# Nanobody substitutions against an S4 domain protein

An arginine stands out from a strand of the target, an RNA-binding S4 domain-containing protein from Alphaproteobacteria, meeting both a leucine and an aspartate of the starting nanobody. All structures and outcomes here are computed predictions, not binding measurements.

Target: MRRPEESPPERLRIDVWLWRARVARTRALAVGLVQSGHVRVNGQRVRAPGHGLKRGDVLTIALSAAVRVLRVAEFGERRGPAAEAQALFEELGDGDGRLA

Starting nanobody: QLQLVESGGGLVQPGGSLRLSCEASGFTFGIPIDAWYRQAPGKQRELVAFINSKGSTVYADSVKGRFTISRDNAKNTVYLQMNSLRPEDTAIYYCAKFSIDPSGGLDDYWGKGTPVTVSS

Numbering is sequential along each chain, not by an antibody scheme. That arginine, target R40, forms a salt bridge with binder D108. The binder's CDR3 loop also covers target T60, A62 and V67, while CDR2 lies against target V69, L92 and G93.

## N52->R

Binder N52, in CDR2, only grazes target L92, G93 and D94. In predicted binding, the N52->R variant underperforms the running best, the starting design. No reliable pose emerges to explain why.

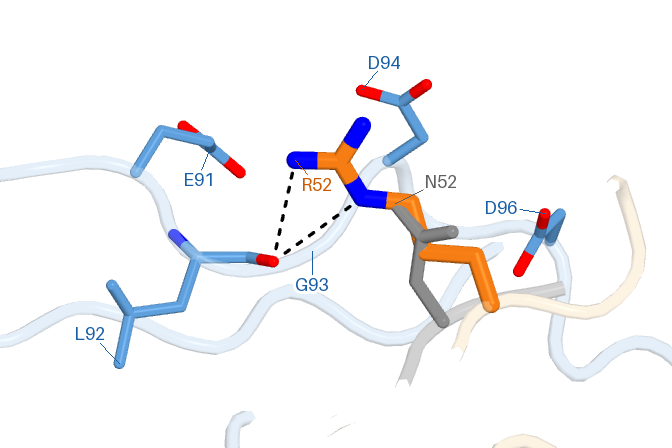
N52->R near target L92, D94 and D96, with the old side chain gray, the new one orange and target residues blue. Here and below, any dashes link polar atoms that lie close in one sampled model; some don't hold up in repeat predictions, and the text doesn't count them.

## N52->R and I100->L

This candidate pairs the same arginine with a substitution at CDR3's I100, which rests on target A62, A66 and V67. Per the model, binding moves upward, and the pair enters the running best.

Binder R52 forms a salt bridge with target D96 and hydrogen-bonds to the backbone of target L92 and D94, while L100 adds target A65. Since arginine alone fares worse, leucine apparently makes the difference, perhaps because its branching fits this shallow-sided patch better.

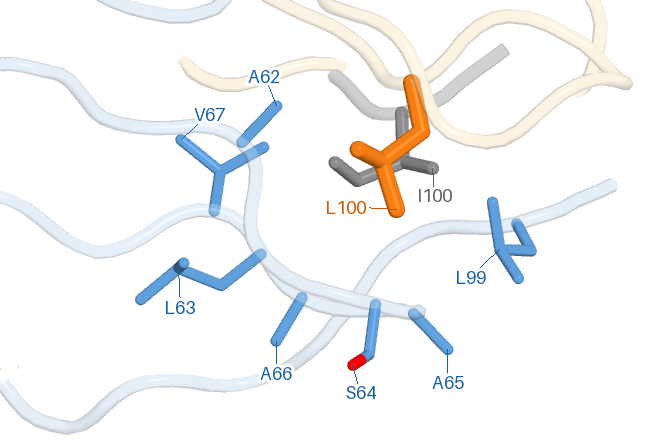
I100->L beside target A62, A65, A66 and V67.

## S56->V

CDR2's S56 lightly brushes target D94. In modelled binding, S56->V makes the binder far inferior to the running best. The pose is uncertain, but a branched, nonpolar side chain may sit poorly beside the acidic loop.

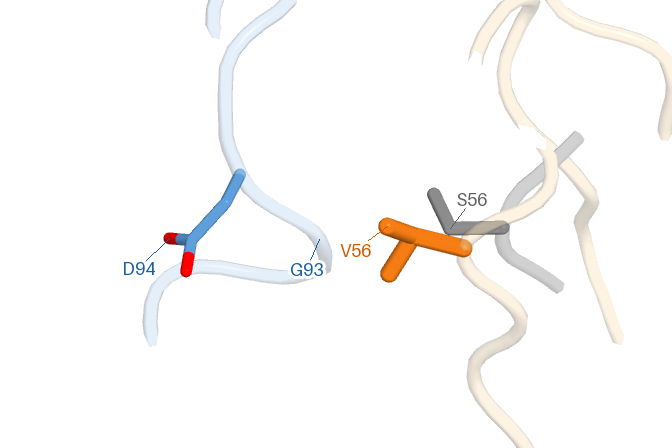
S56->V beside target G93 and D94.

## I33->M

CDR1's I33 lies against target V67. The I33->M variant's predicted binding falls far short of the running best. Without a dependable pose, one can only suppose that flexible methionine fits less snugly than compact isoleucine.

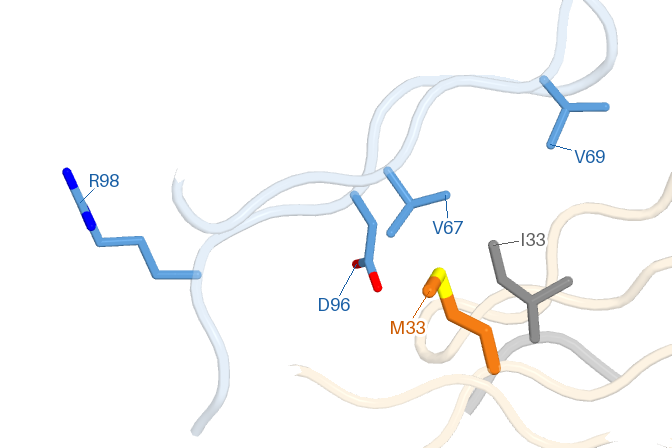
I33->M near target V67 and V69.

## F98->L

CDR3's F98 rests on target T60. Per the model, binding after F98->L drops sharply from the running best. The binder cannot be placed confidently; the ring may supply packing that the smaller leucine cannot.

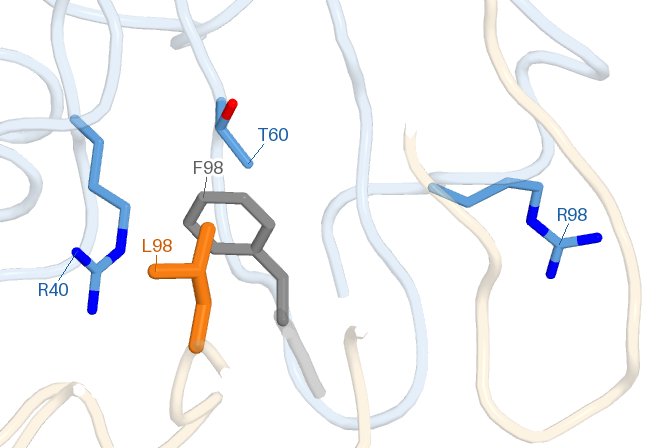
F98->L near target R40 and T60.

## D101->T

CDR3's D101 has no lasting contact with the target. In expected binding, D101->T makes the binder far superior to the running best, and it is carried forward. Threonine has no steady partner either, so contacts do not explain the gain. Removing the charge might favor the loop's bound shape.

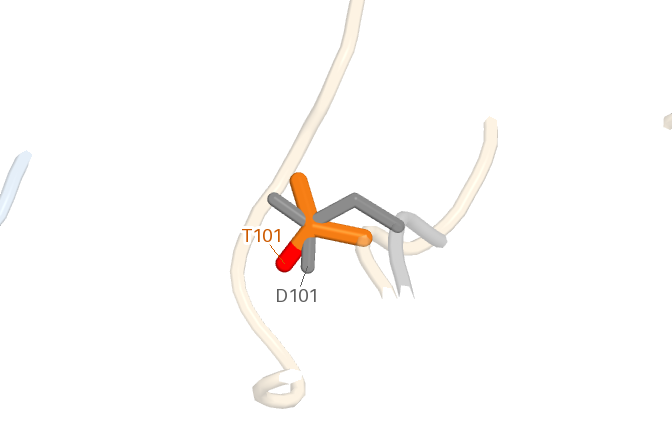
D101->T, with no target residue close enough to draw.

## S56->Y

In the updated running best, binder S56 hydrogen-bonds to target D94. The S56->Y variant is predicted to bind far less well.

Tyrosine lies on target L92 and G93, but the pose shifts: binder F98 leaves target T60, binder Q44 loses its hydrogen bond to target K54, and binder K64 approaches the like-charged target R71. Together with valine's result, this suggests the position prefers something small and polar.

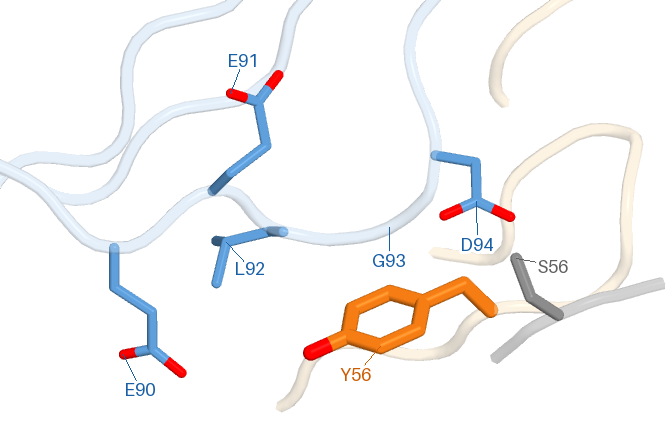
S56->Y beside target L92, G93 and D94.

## G105->H

CDR3's G105 skims target H38 and A62. Computed binding after G105->H moves steeply downward from the running best. Histidine settles against target H38, but binder F98 loses target T60 and binder L100 loses target A62. Added bulk here probably unseats the neighboring loop residues.

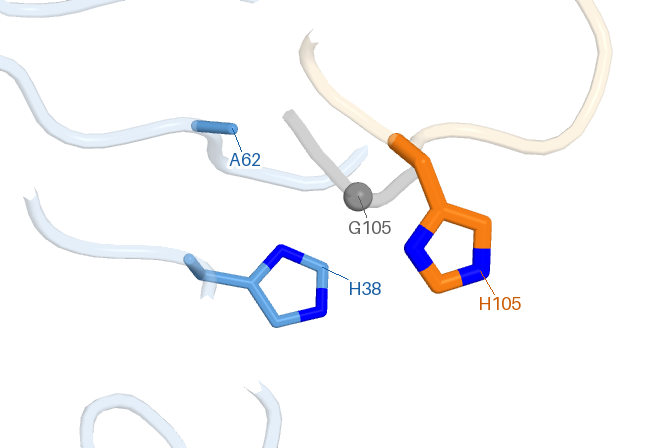
G105->H beside target H38 and A62.

## V58->Y

CDR2's V58 touches target L92. V58->Y is predicted to make the binder superior to the running best, and it is kept. Tyrosine retains that packing and hydrogen-bonds to target R71. Its longer reach and polar tip plausibly outweigh the lost hydrogen bond between binder S56 and target D94.

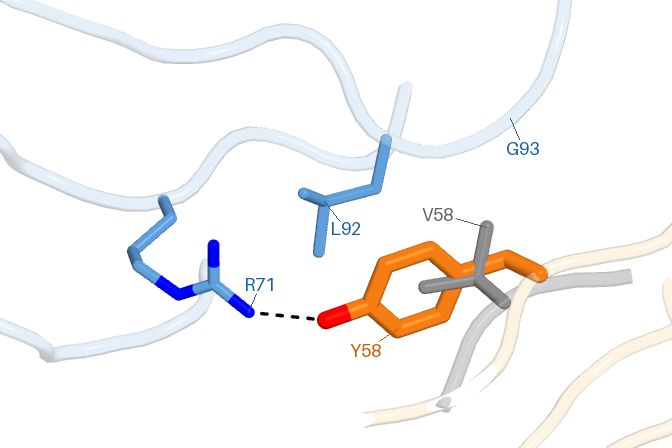
V58->Y near target R71 and L92.

## F98->L and L106->F

Binder F98 contacts target T60. L106, also in CDR3, nestles among target H38, R40, T60, A62 and V67, its backbone hydrogen-bonded to that arginine. The double variant's modelled binding greatly underperforms the running best.

Binder F106 adds target I61 and binder L98 moves to target R40, but the pose shifts, costing binder I33 and F50 some packing. F98->L already fares poorly alone, so the new ring's share is unclear.

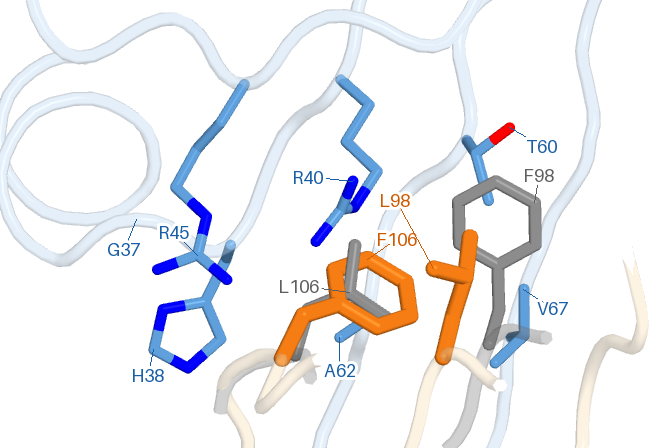
F98->L and L106->F among target H38, R40, T60 and V67.

## K54->S

Binder K54, in CDR2, has no steady target partner. Per the model, binding after K54->S moves neither up nor down appreciably, and the running best keeps lysine. Serine gains a hydrogen bond to target D96, which may merely replace bonds to water.

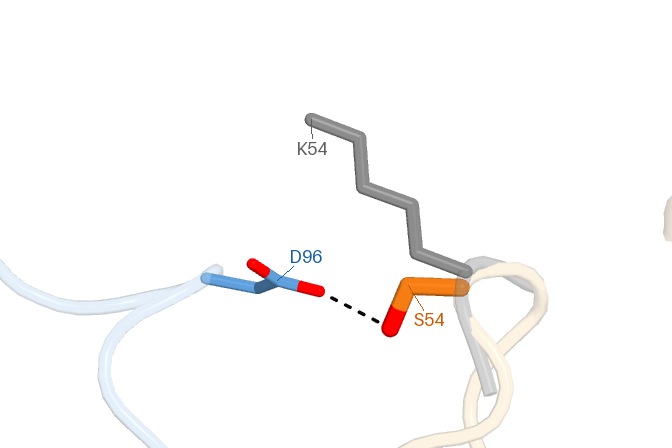
K54->S near target D96.

## F50->M and L106->S

Binder F50 covers target V69, L92 and G93, while binder L106 fills the patch between target R40 and V67. In predicted binding, these substitutions leave the binder far inferior to the running best. No trustworthy pose results. Both hydrophobic patches may suffer, but the two effects cannot be separated.

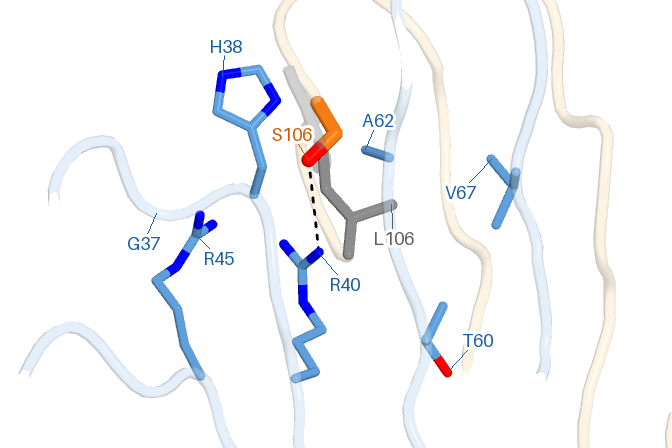
L106->S near target R40, T60, A62 and V67.

## L106->G

This candidate removes the binder side chain that spans target H38, R40, T60, A62 and V67. The L106->G variant's computed binding trails the running best by a wide margin. Glycine holds no steady contact, and a new backbone hydrogen bond from binder G105 to target H38 seemingly cannot replace leucine's packing.

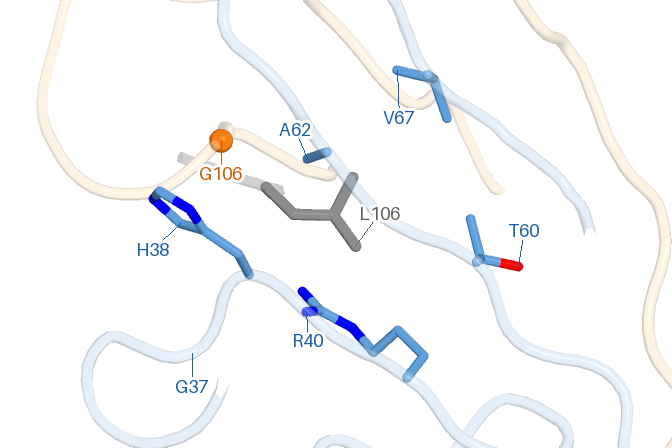
L106->G near target H38, R40, T60 and A62.

## R52->L

In the running best, binder R52 now hydrogen-bonds to the backbone of target V67. Per the model, binding after R52->L falls steeply. There is no reliable pose to inspect, though leucine's side chain cannot donate that bond. Arginine's value probably depends on context, given its poorer showing in the starting design.

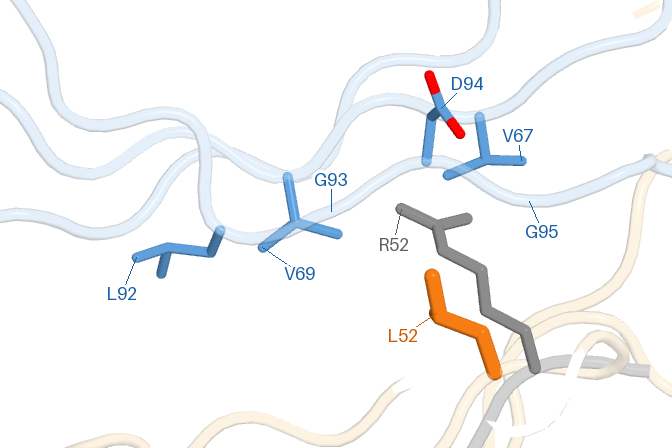
R52->L near target V67, V69 and D94.

## L106->Q

Glutamine puts a polar group where binder L106 meets target R40, T60 and V67. In modelled binding, L106->Q makes the binder far inferior to the running best. Glutamine hydrogen-bonds to target R40 and keeps target A62, but gives up target H38, T60 and V67. Nonpolar coverage appears to be worth more here than the added bond.

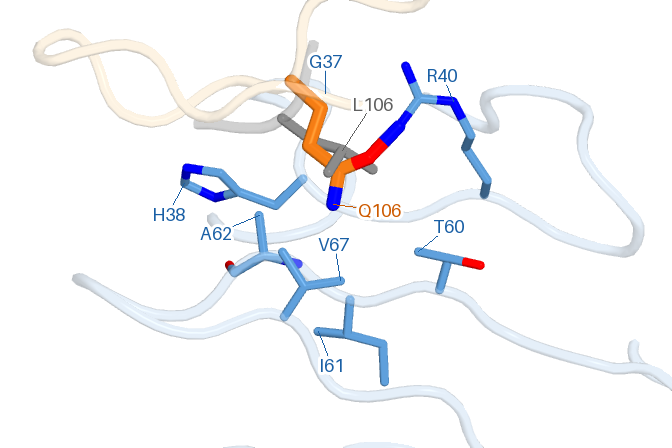
L106->Q among target R40, T60, A62 and V67.

## G105->W and L106->Y

Binder G105 grazes target H38 and A62, next to binder L106 on its patch beside target R40. With both made aromatic, predicted binding greatly underperforms the running best.

Tryptophan meets target H38, tyrosine makes only a backbone hydrogen bond to target R45, and binder L100 loses target A62, A66 and V67. The combined bulk likely lifts CDR3 away.

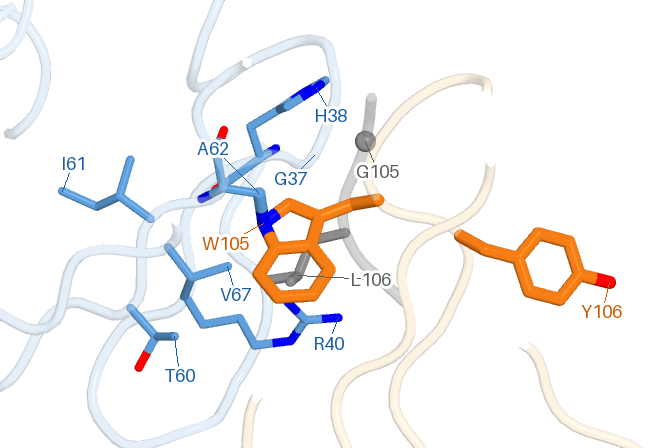
G105->W and L106->Y near target H38, R40 and A62, with the old binder laid onto the new pose.

## G104->F and D108->E

In CDR3, G104 makes a backbone hydrogen bond to target H38, and D108 forms salt bridges with target R40 and R45. Computed binding after both substitutions sinks far below the running best. The pose is unresolved. Phenylalanine could strain the loop, or the longer glutamate could misplace the charge, but neither is tested alone.

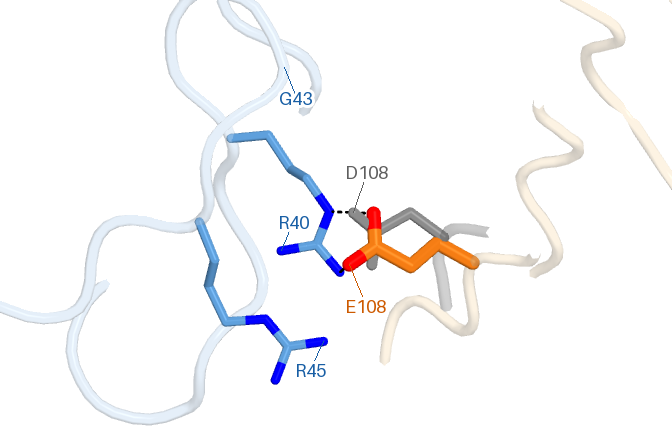
D108->E near target R40, G43 and R45.

## L106->Y

Here tyrosine is the sole substitution, replacing the binder leucine that reaches from target R40 to V67. L106->Y is expected to make binding far inferior to the running best. Like glutamine, tyrosine hydrogen-bonds to target R40 but misses target T60 and V67, and binder L100 loses target A62. The long ring seems unable to sit as leucine does.

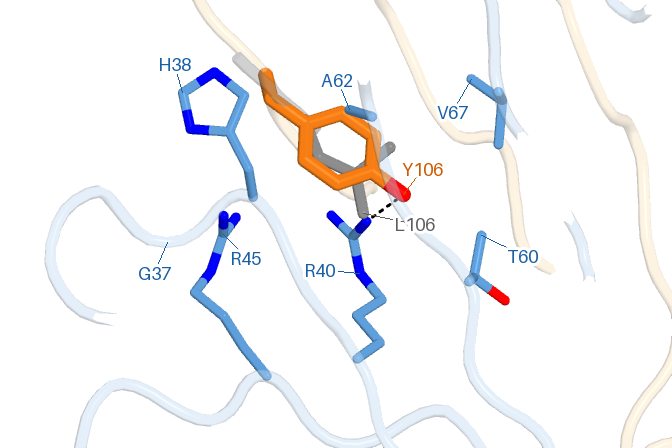
L106->Y among target H38, R40, R45 and A62.

## F98->L and L106->V

Binder F98 and L106 both press on target T60, and this candidate shrinks both. The variant's predicted binding lags far behind the running best. Binder L98 only brushes the target, while binder V106 packs against target A62 alone and bonds through its backbone to target R45. The patch is probably underfilled, though valine's own effect is not isolated.

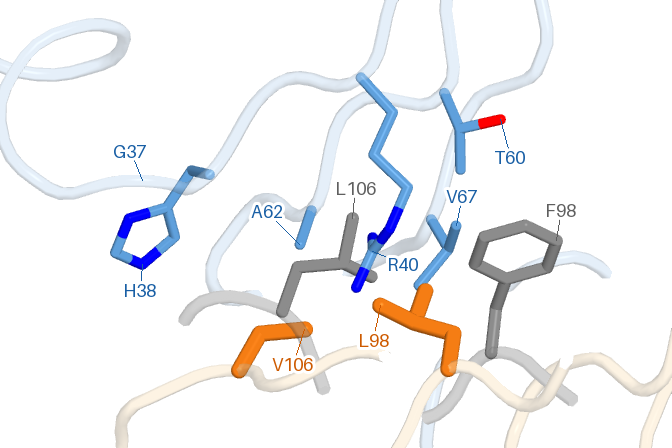
F98->L and L106->V near target R40, T60, A62 and V67.

## N52->R, V58->Y, I100->L and D101->T together

The overall best design carries these four substitutions. Its interface is modelled with confidence, and its predicted binding is far better than the start's.

Final nanobody: QLQLVESGGGLVQPGGSLRLSCEASGFTFGIPIDAWYRQAPGKQRELVAFIRSKGSTYYADSVKGRFTISRDNAKNTVYLQMNSLRPEDTAIYYCAKFSLTPSGGLDDYWGKGTPVTVSS

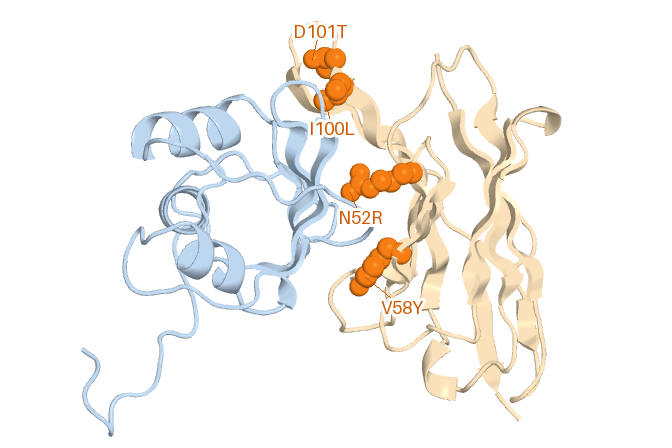
The final complex, with the target pale blue, the binder pale orange and side chains that differ from the start as orange spheres.

The predictions favor a closely fitted, hydrophobic CDR3 over target T60, A62 and V67: phenylalanine at binder position 98 and leucines at 100 and 106. Around them, the best design keeps glycines at 104 and 105, D108 against target R40 and R45, and I33 on target V67. Threonine is strongly preferred to aspartate at binder position 101, for reasons the contacts do not reveal.

In CDR2, the favored arrangement has F50 on target V69 and L92, R52 reaching the target backbone, a small serine at 56, and Y58 linking target L92 and R71. The predictions argue against bulk at binder positions 56 and 105, methionine at 33, leucine at 52 or 98, and trading the packing of L106 for a hydrogen bond.